Interviewer: The target is a DUF3887 domain-containing protein from Chryseobacterium.

Target sequence: MKKLLLISCISLSVFGFGQKKYTKIDDSKINQARLEVGKSFIDEYIKKCRNKDYSEFKGFLIDKRIEAELYKKLPKTCEENGKMELLDFNSAYEYDNLKYDDPVDVYIYDFKLENLPELKYASVWVYEDKNVIGSIYFSKDKPIYKKKRKK

Starting minibinder: QKMPSWQRDFLDDALENGYSVKVVDKTEVDGGIAYSVRIISPDDSSSSSSSQFFYKWSPDEEFEDQ

Designer: Every structure and binding effect discussed here is predicted by computation, not measured.

Interviewer: The first round makes F10L/W57Y, in the binder's helix and third strand. What happens?

Designer: The pair is computed to be favorable and becomes the template for further substitutions. Leu10 keeps Phe10's contacts with target Pro143 and Tyr145 but trades Trp125 and Tyr137 for Tyr22. Neither residue at binder position 57 makes steady contact. Leucine may fit this aromatic patch better, though the two effects aren't separated here.

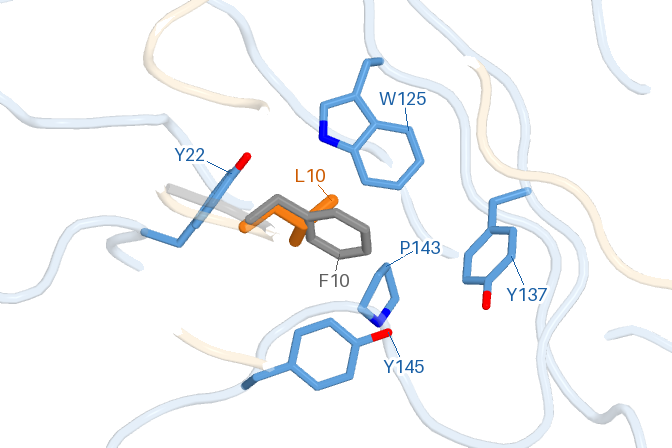
F10L is shown beside target Tyr22, Trp125, Tyr137, Pro143 and Tyr145, with the old side chain gray, the new one orange and target residues blue. Throughout, dashed lines are the polar contacts of just the one model drawn; a bond that most other predictions lack is treated as absent in the text.

Interviewer: What about T27F/V29D, in the first strand?

Designer: That ranks lower than the template. Binder Thr27 hydrogen-bonds to target Glu69, whereas phenylalanine, lacking a hydroxyl, lies against Lys72 and Lys73 in a shifted pose. The new Asp29 replaces a marginal valine contact with a negative charge near that glutamate. Either change could be responsible.

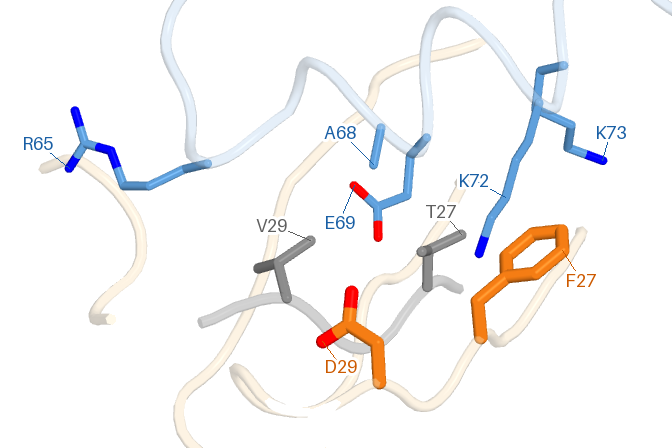
T27F/V29D is shown with target Arg65, Glu69, Lys72 and Lys73.

Interviewer: And S36R, in the second strand?

Designer: The predicted effect is negative. Serine hydrogen-bonds to target Glu69, and although arginine looks like a natural partner for an acid, it bonds to target Thr77 instead. It is probably too long to take over serine's role.

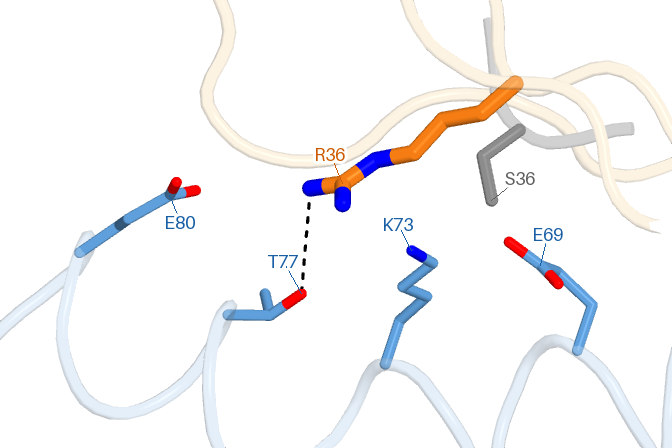
S36R appears with target Glu69, Lys73, Thr77 and Glu80.

Interviewer: How does D9H/A34H fare, in the helix and second strand?

Designer: It is a poorer predicted binder. His9 stays against target Lys21 and Tyr95 but loses aspartate's hydrogen bond to the tyrosine. Binder position 34 leaves target Glu69 and bonds to the backbone of Arg65, apparently without repaying the losses.

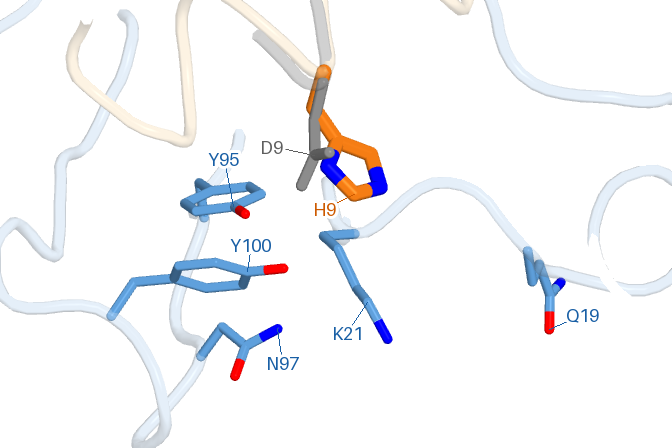
D9H is drawn with target Lys21, Tyr95 and Tyr100.

Interviewer: What does M3E do in the N-terminal loop?

Designer: It is expected to enhance affinity and joins the template. Methionine has no steady contact, and glutamate only grazes target Arg65. However, binder Lys2 and Pro4 now engage that arginine, while binder Leu10 moves its packing from target Tyr22 to Trp125. An acid may help settle the loop near the positive charge.

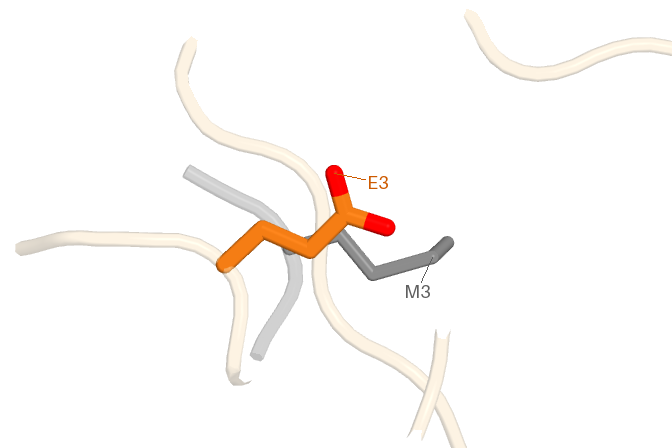
M3E is shown with no target residue close enough to draw.

Interviewer: Suppose L10F restores the helix's original residue.

Designer: The design ranks far lower. Phenylalanine still touches target Trp125 and Tyr145 and adds Pro143, but the backbone hydrogen bond to Tyr22 disappears. The binder shifts, and its Asp25 loses a salt bridge to target Lys73. This round isolates position 10 and suggests that the rigid ring disturbs the wider fit.

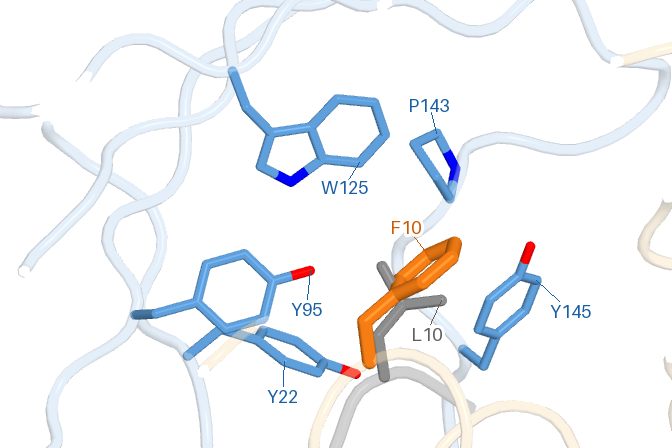
L10F appears among target Tyr22, Trp125, Pro143 and Tyr145.

Interviewer: What about F53V, in the loop before the third strand?

Designer: It is computed to be unfavorable. Phenylalanine rests on target Lys73 and Lys76, while valine meets Ile66, Glu69 and Lys73 in an altered pose. The salt bridge from binder Asp25 to target Lys73 breaks again. The ring may steady the binder by covering the lysines' hydrocarbon stems.

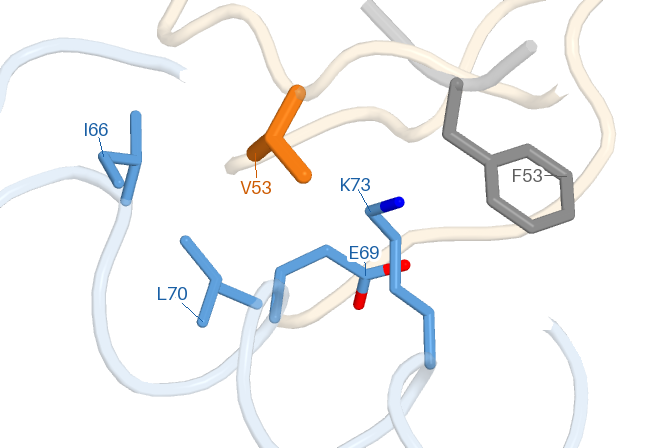
F53V is shown near target Ile66, Glu69 and Lys73, with the old binder laid onto the new pose.

Interviewer: And D9L, in the helix?

Designer: That is expected to reduce affinity. In this template, Asp9 touches target Lys21 and hydrogen-bonds to Tyr100. Leucine finds no lasting partner, so the site seems to prefer a short, polar acceptor.

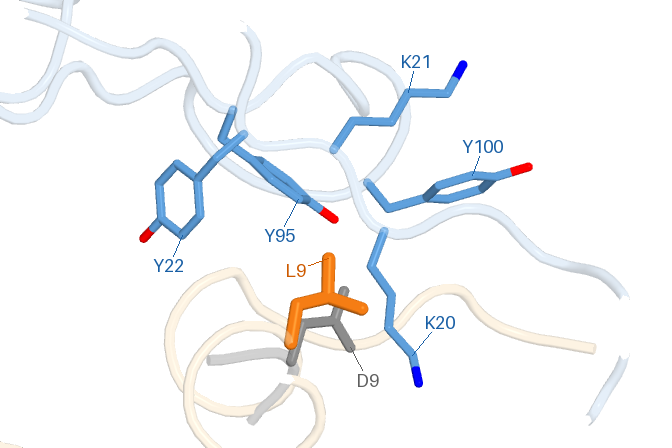
D9L is drawn with target Lys21, Tyr95 and Tyr100.

Interviewer: What comes of Y55F/F63I, in the third strand and C-terminal loop?

Designer: The pair ranks lower. Phe55 retains tyrosine's contacts with target Ile66, Glu69 and Leu70 but loses Lys73. Binder position 63 has no steady contact either way. The missing hydroxyl may matter, but so might an effect of Ile63 on the binder's own fold.

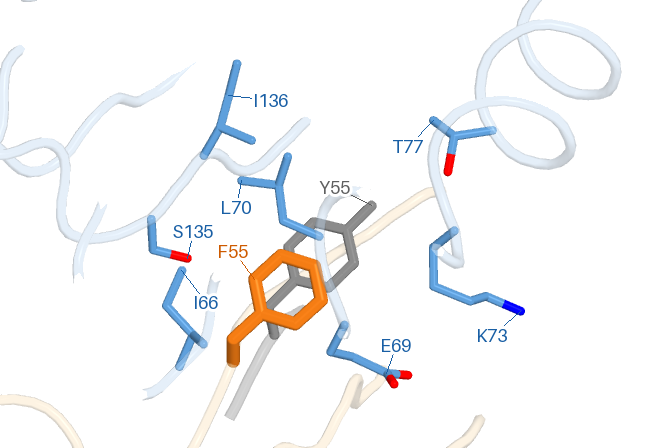
Y55F appears beside target Ile66, Glu69, Leu70 and Lys73.

Interviewer: Back in the N-terminal loop, how does E3Y do?

Designer: Its predicted effect is negative. Tyrosine gives up glutamate's light touch on target Arg65, the pose moves, and the binder's first strand loses bonds to target Glu69 and Lys73. With both methionine and tyrosine ranking below glutamate, charge is a plausible explanation.

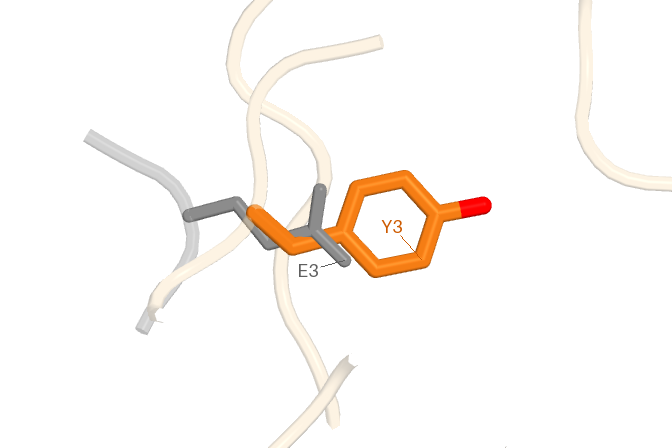
E3Y is shown without target residues, as none lies close enough.

Interviewer: And P4Y, next door?

Designer: This makes a poorer predicted binder. Proline sits against target Arg65, while tyrosine holds no contact, and binder Lys2 loses its backbone bond to that arginine. Proline's rigidity may keep the loop in position.

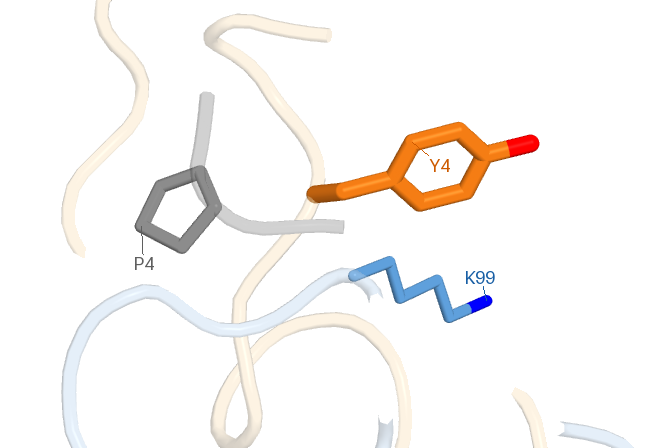
P4Y is shown near target Lys99, with the old binder overlaid on the new pose.

Interviewer: What about V29A/Q52R, in the first strand and the loop before the third?

Designer: The predicted effect is about neutral, so the template stays. Binder position 29 remains peripheral. Where glutamine touches target Leu119, arginine reaches Thr77, Leu116 and Phe138, adding a salt bridge to Glu80 and a backbone bond to Phe138. The contacts don't explain why this brings no gain.

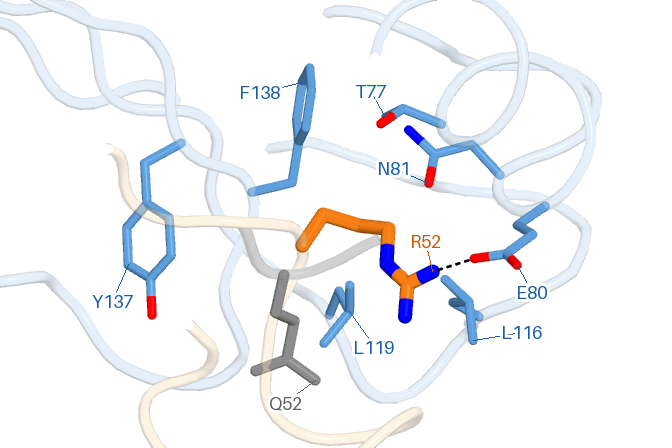
Q52R appears with target Thr77, Glu80, Leu116, Leu119 and Phe138.

Interviewer: How does the helix respond to W6S/L10F?

Designer: The combination is computed to be strongly unfavorable. Trp6 nestles among target Tyr95, Val104, Trp125 and Tyr127, hydrogen-bonding to the last. Of these, serine keeps only Tyr95, while adding a bond to the backbone of target Asp102. Phe10 lacks leucine's contact with target Tyr145, and the binder shifts. Losing tryptophan's broad ring looks costly, but L10F alone already ranks far lower, so serine's share is unknown.

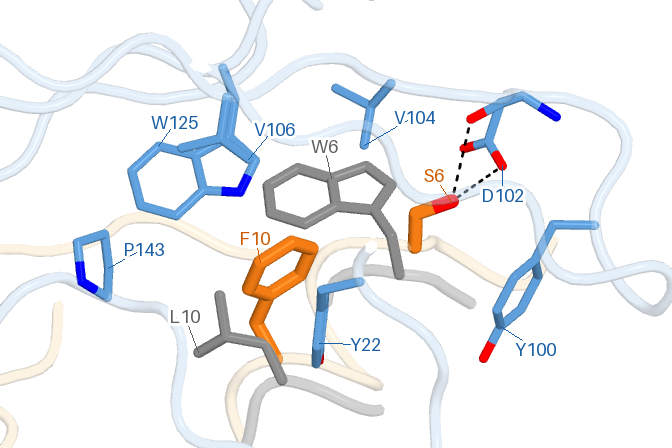
W6S/L10F is drawn with target Tyr22, Asp102, Val104 and Trp125.

Interviewer: And Q1N, at the binder's tip?

Designer: It ranks about level and isn't carried forward. Both amides touch target Arg65, so the shorter one seems to serve equally well.

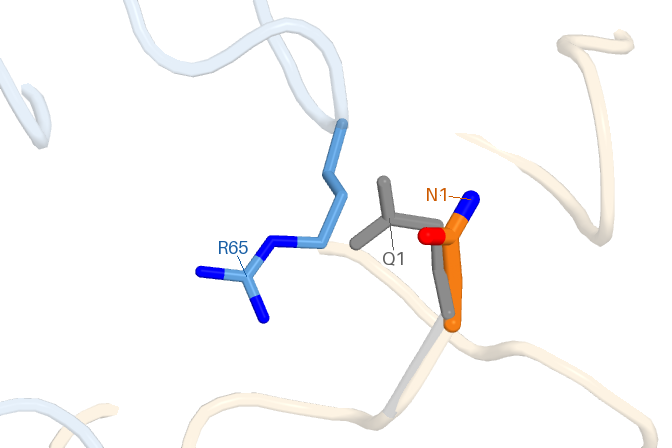
Q1N is shown beside target Arg65.

Interviewer: What does S50Y do in the serine-rich loop?

Designer: It is expected to reduce affinity. Serine only brushes target Glu80, and tyrosine gains contact with Phe138. But binder Phe53, Phe54 and Tyr55 lose target Lys76, Tyr137 and Lys73, respectively. Accommodating the new ring may unseat the existing ones.

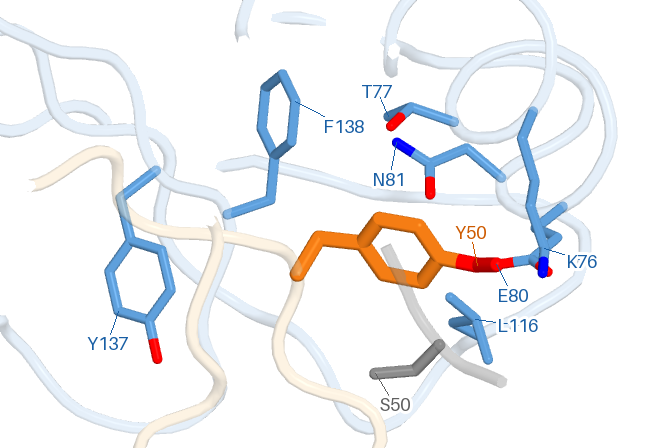
S50Y appears near target Lys76, Glu80, Tyr137 and Phe138, with the old binder laid onto the new pose.

Interviewer: What about Q52N/K56D, in that loop and the third strand?

Designer: It ranks lower. Asn52 exchanges glutamine's contact with target Leu119 for glancing ones. Lys56 just skims target Ile66, whereas Asp56 meets Arg65. The pose changes, and binder Lys2 and Pro4 lose that arginine. Aspartate may compete for it, though neither substitution is isolated.

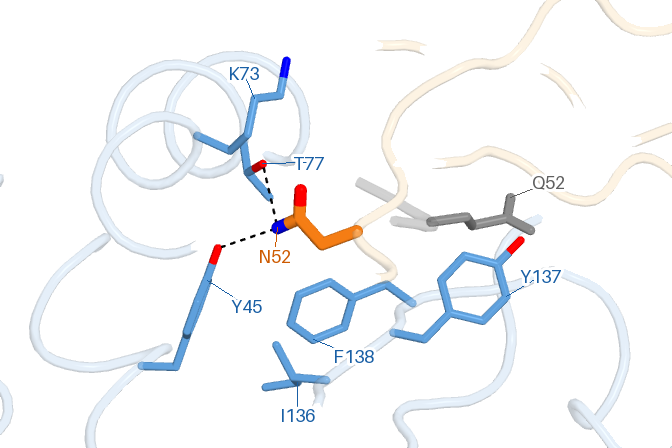
Q52N is shown with target Lys73, Thr77, Ile136 and Tyr137, with the old binder overlaid on the new pose.

Interviewer: Which design is best overall?

Designer: The one carrying M3E/F10L/W57Y. It is a far better predicted binder than the starting design, with a confidently modelled interface in which its Tyr57 also touches target Arg65.

Final sequence: QKEPSWQRDLLDDALENGYSVKVVDKTEVDGGIAYSVRIISPDDSSSSSSSQFFYKYSPDEEFEDQ

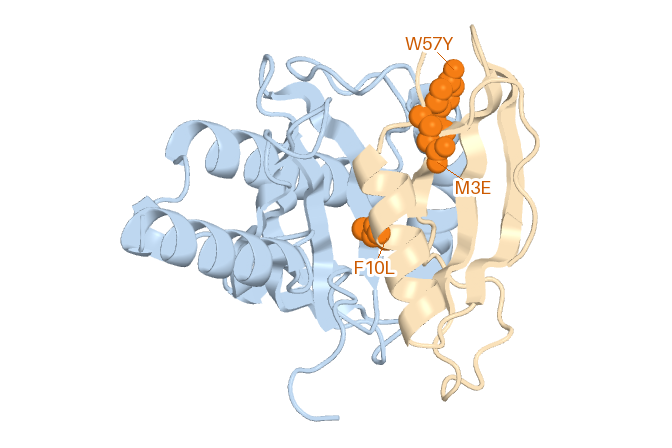
The whole final complex is shown with the target pale blue, the binder pale orange and the M3E/F10L/W57Y side chains as orange spheres.

Interviewer: So what does this target want from a binder?

Designer: The predictions favor a helix that presents Trp6 and Leu10 to the aromatic patch around target Trp125, with Asp9 hydrogen-bonding at its edge. They favor small hydroxyl side chains at binder positions 27 and 36, facing target Glu69, and retain Asp25 beside target Lys72 and Lys73. Binder Phe53, Phe54 and Tyr55 supply aromatic packing, while Glu3 and Pro4 suit the loop near target Arg65. The evidence is firmest at binder positions 3, 4, 9, 10, 36 and 53, where substitutions are made singly.

They disfavor phenylalanine at binder position 10 most clearly, along with leucine at 9, arginine at 36, valine at 53 and tyrosine at 3, 4 or 50. Another acid near target Glu69 also looks risky. Across these predictions, preserving the existing fit seems to matter more than adding a contact.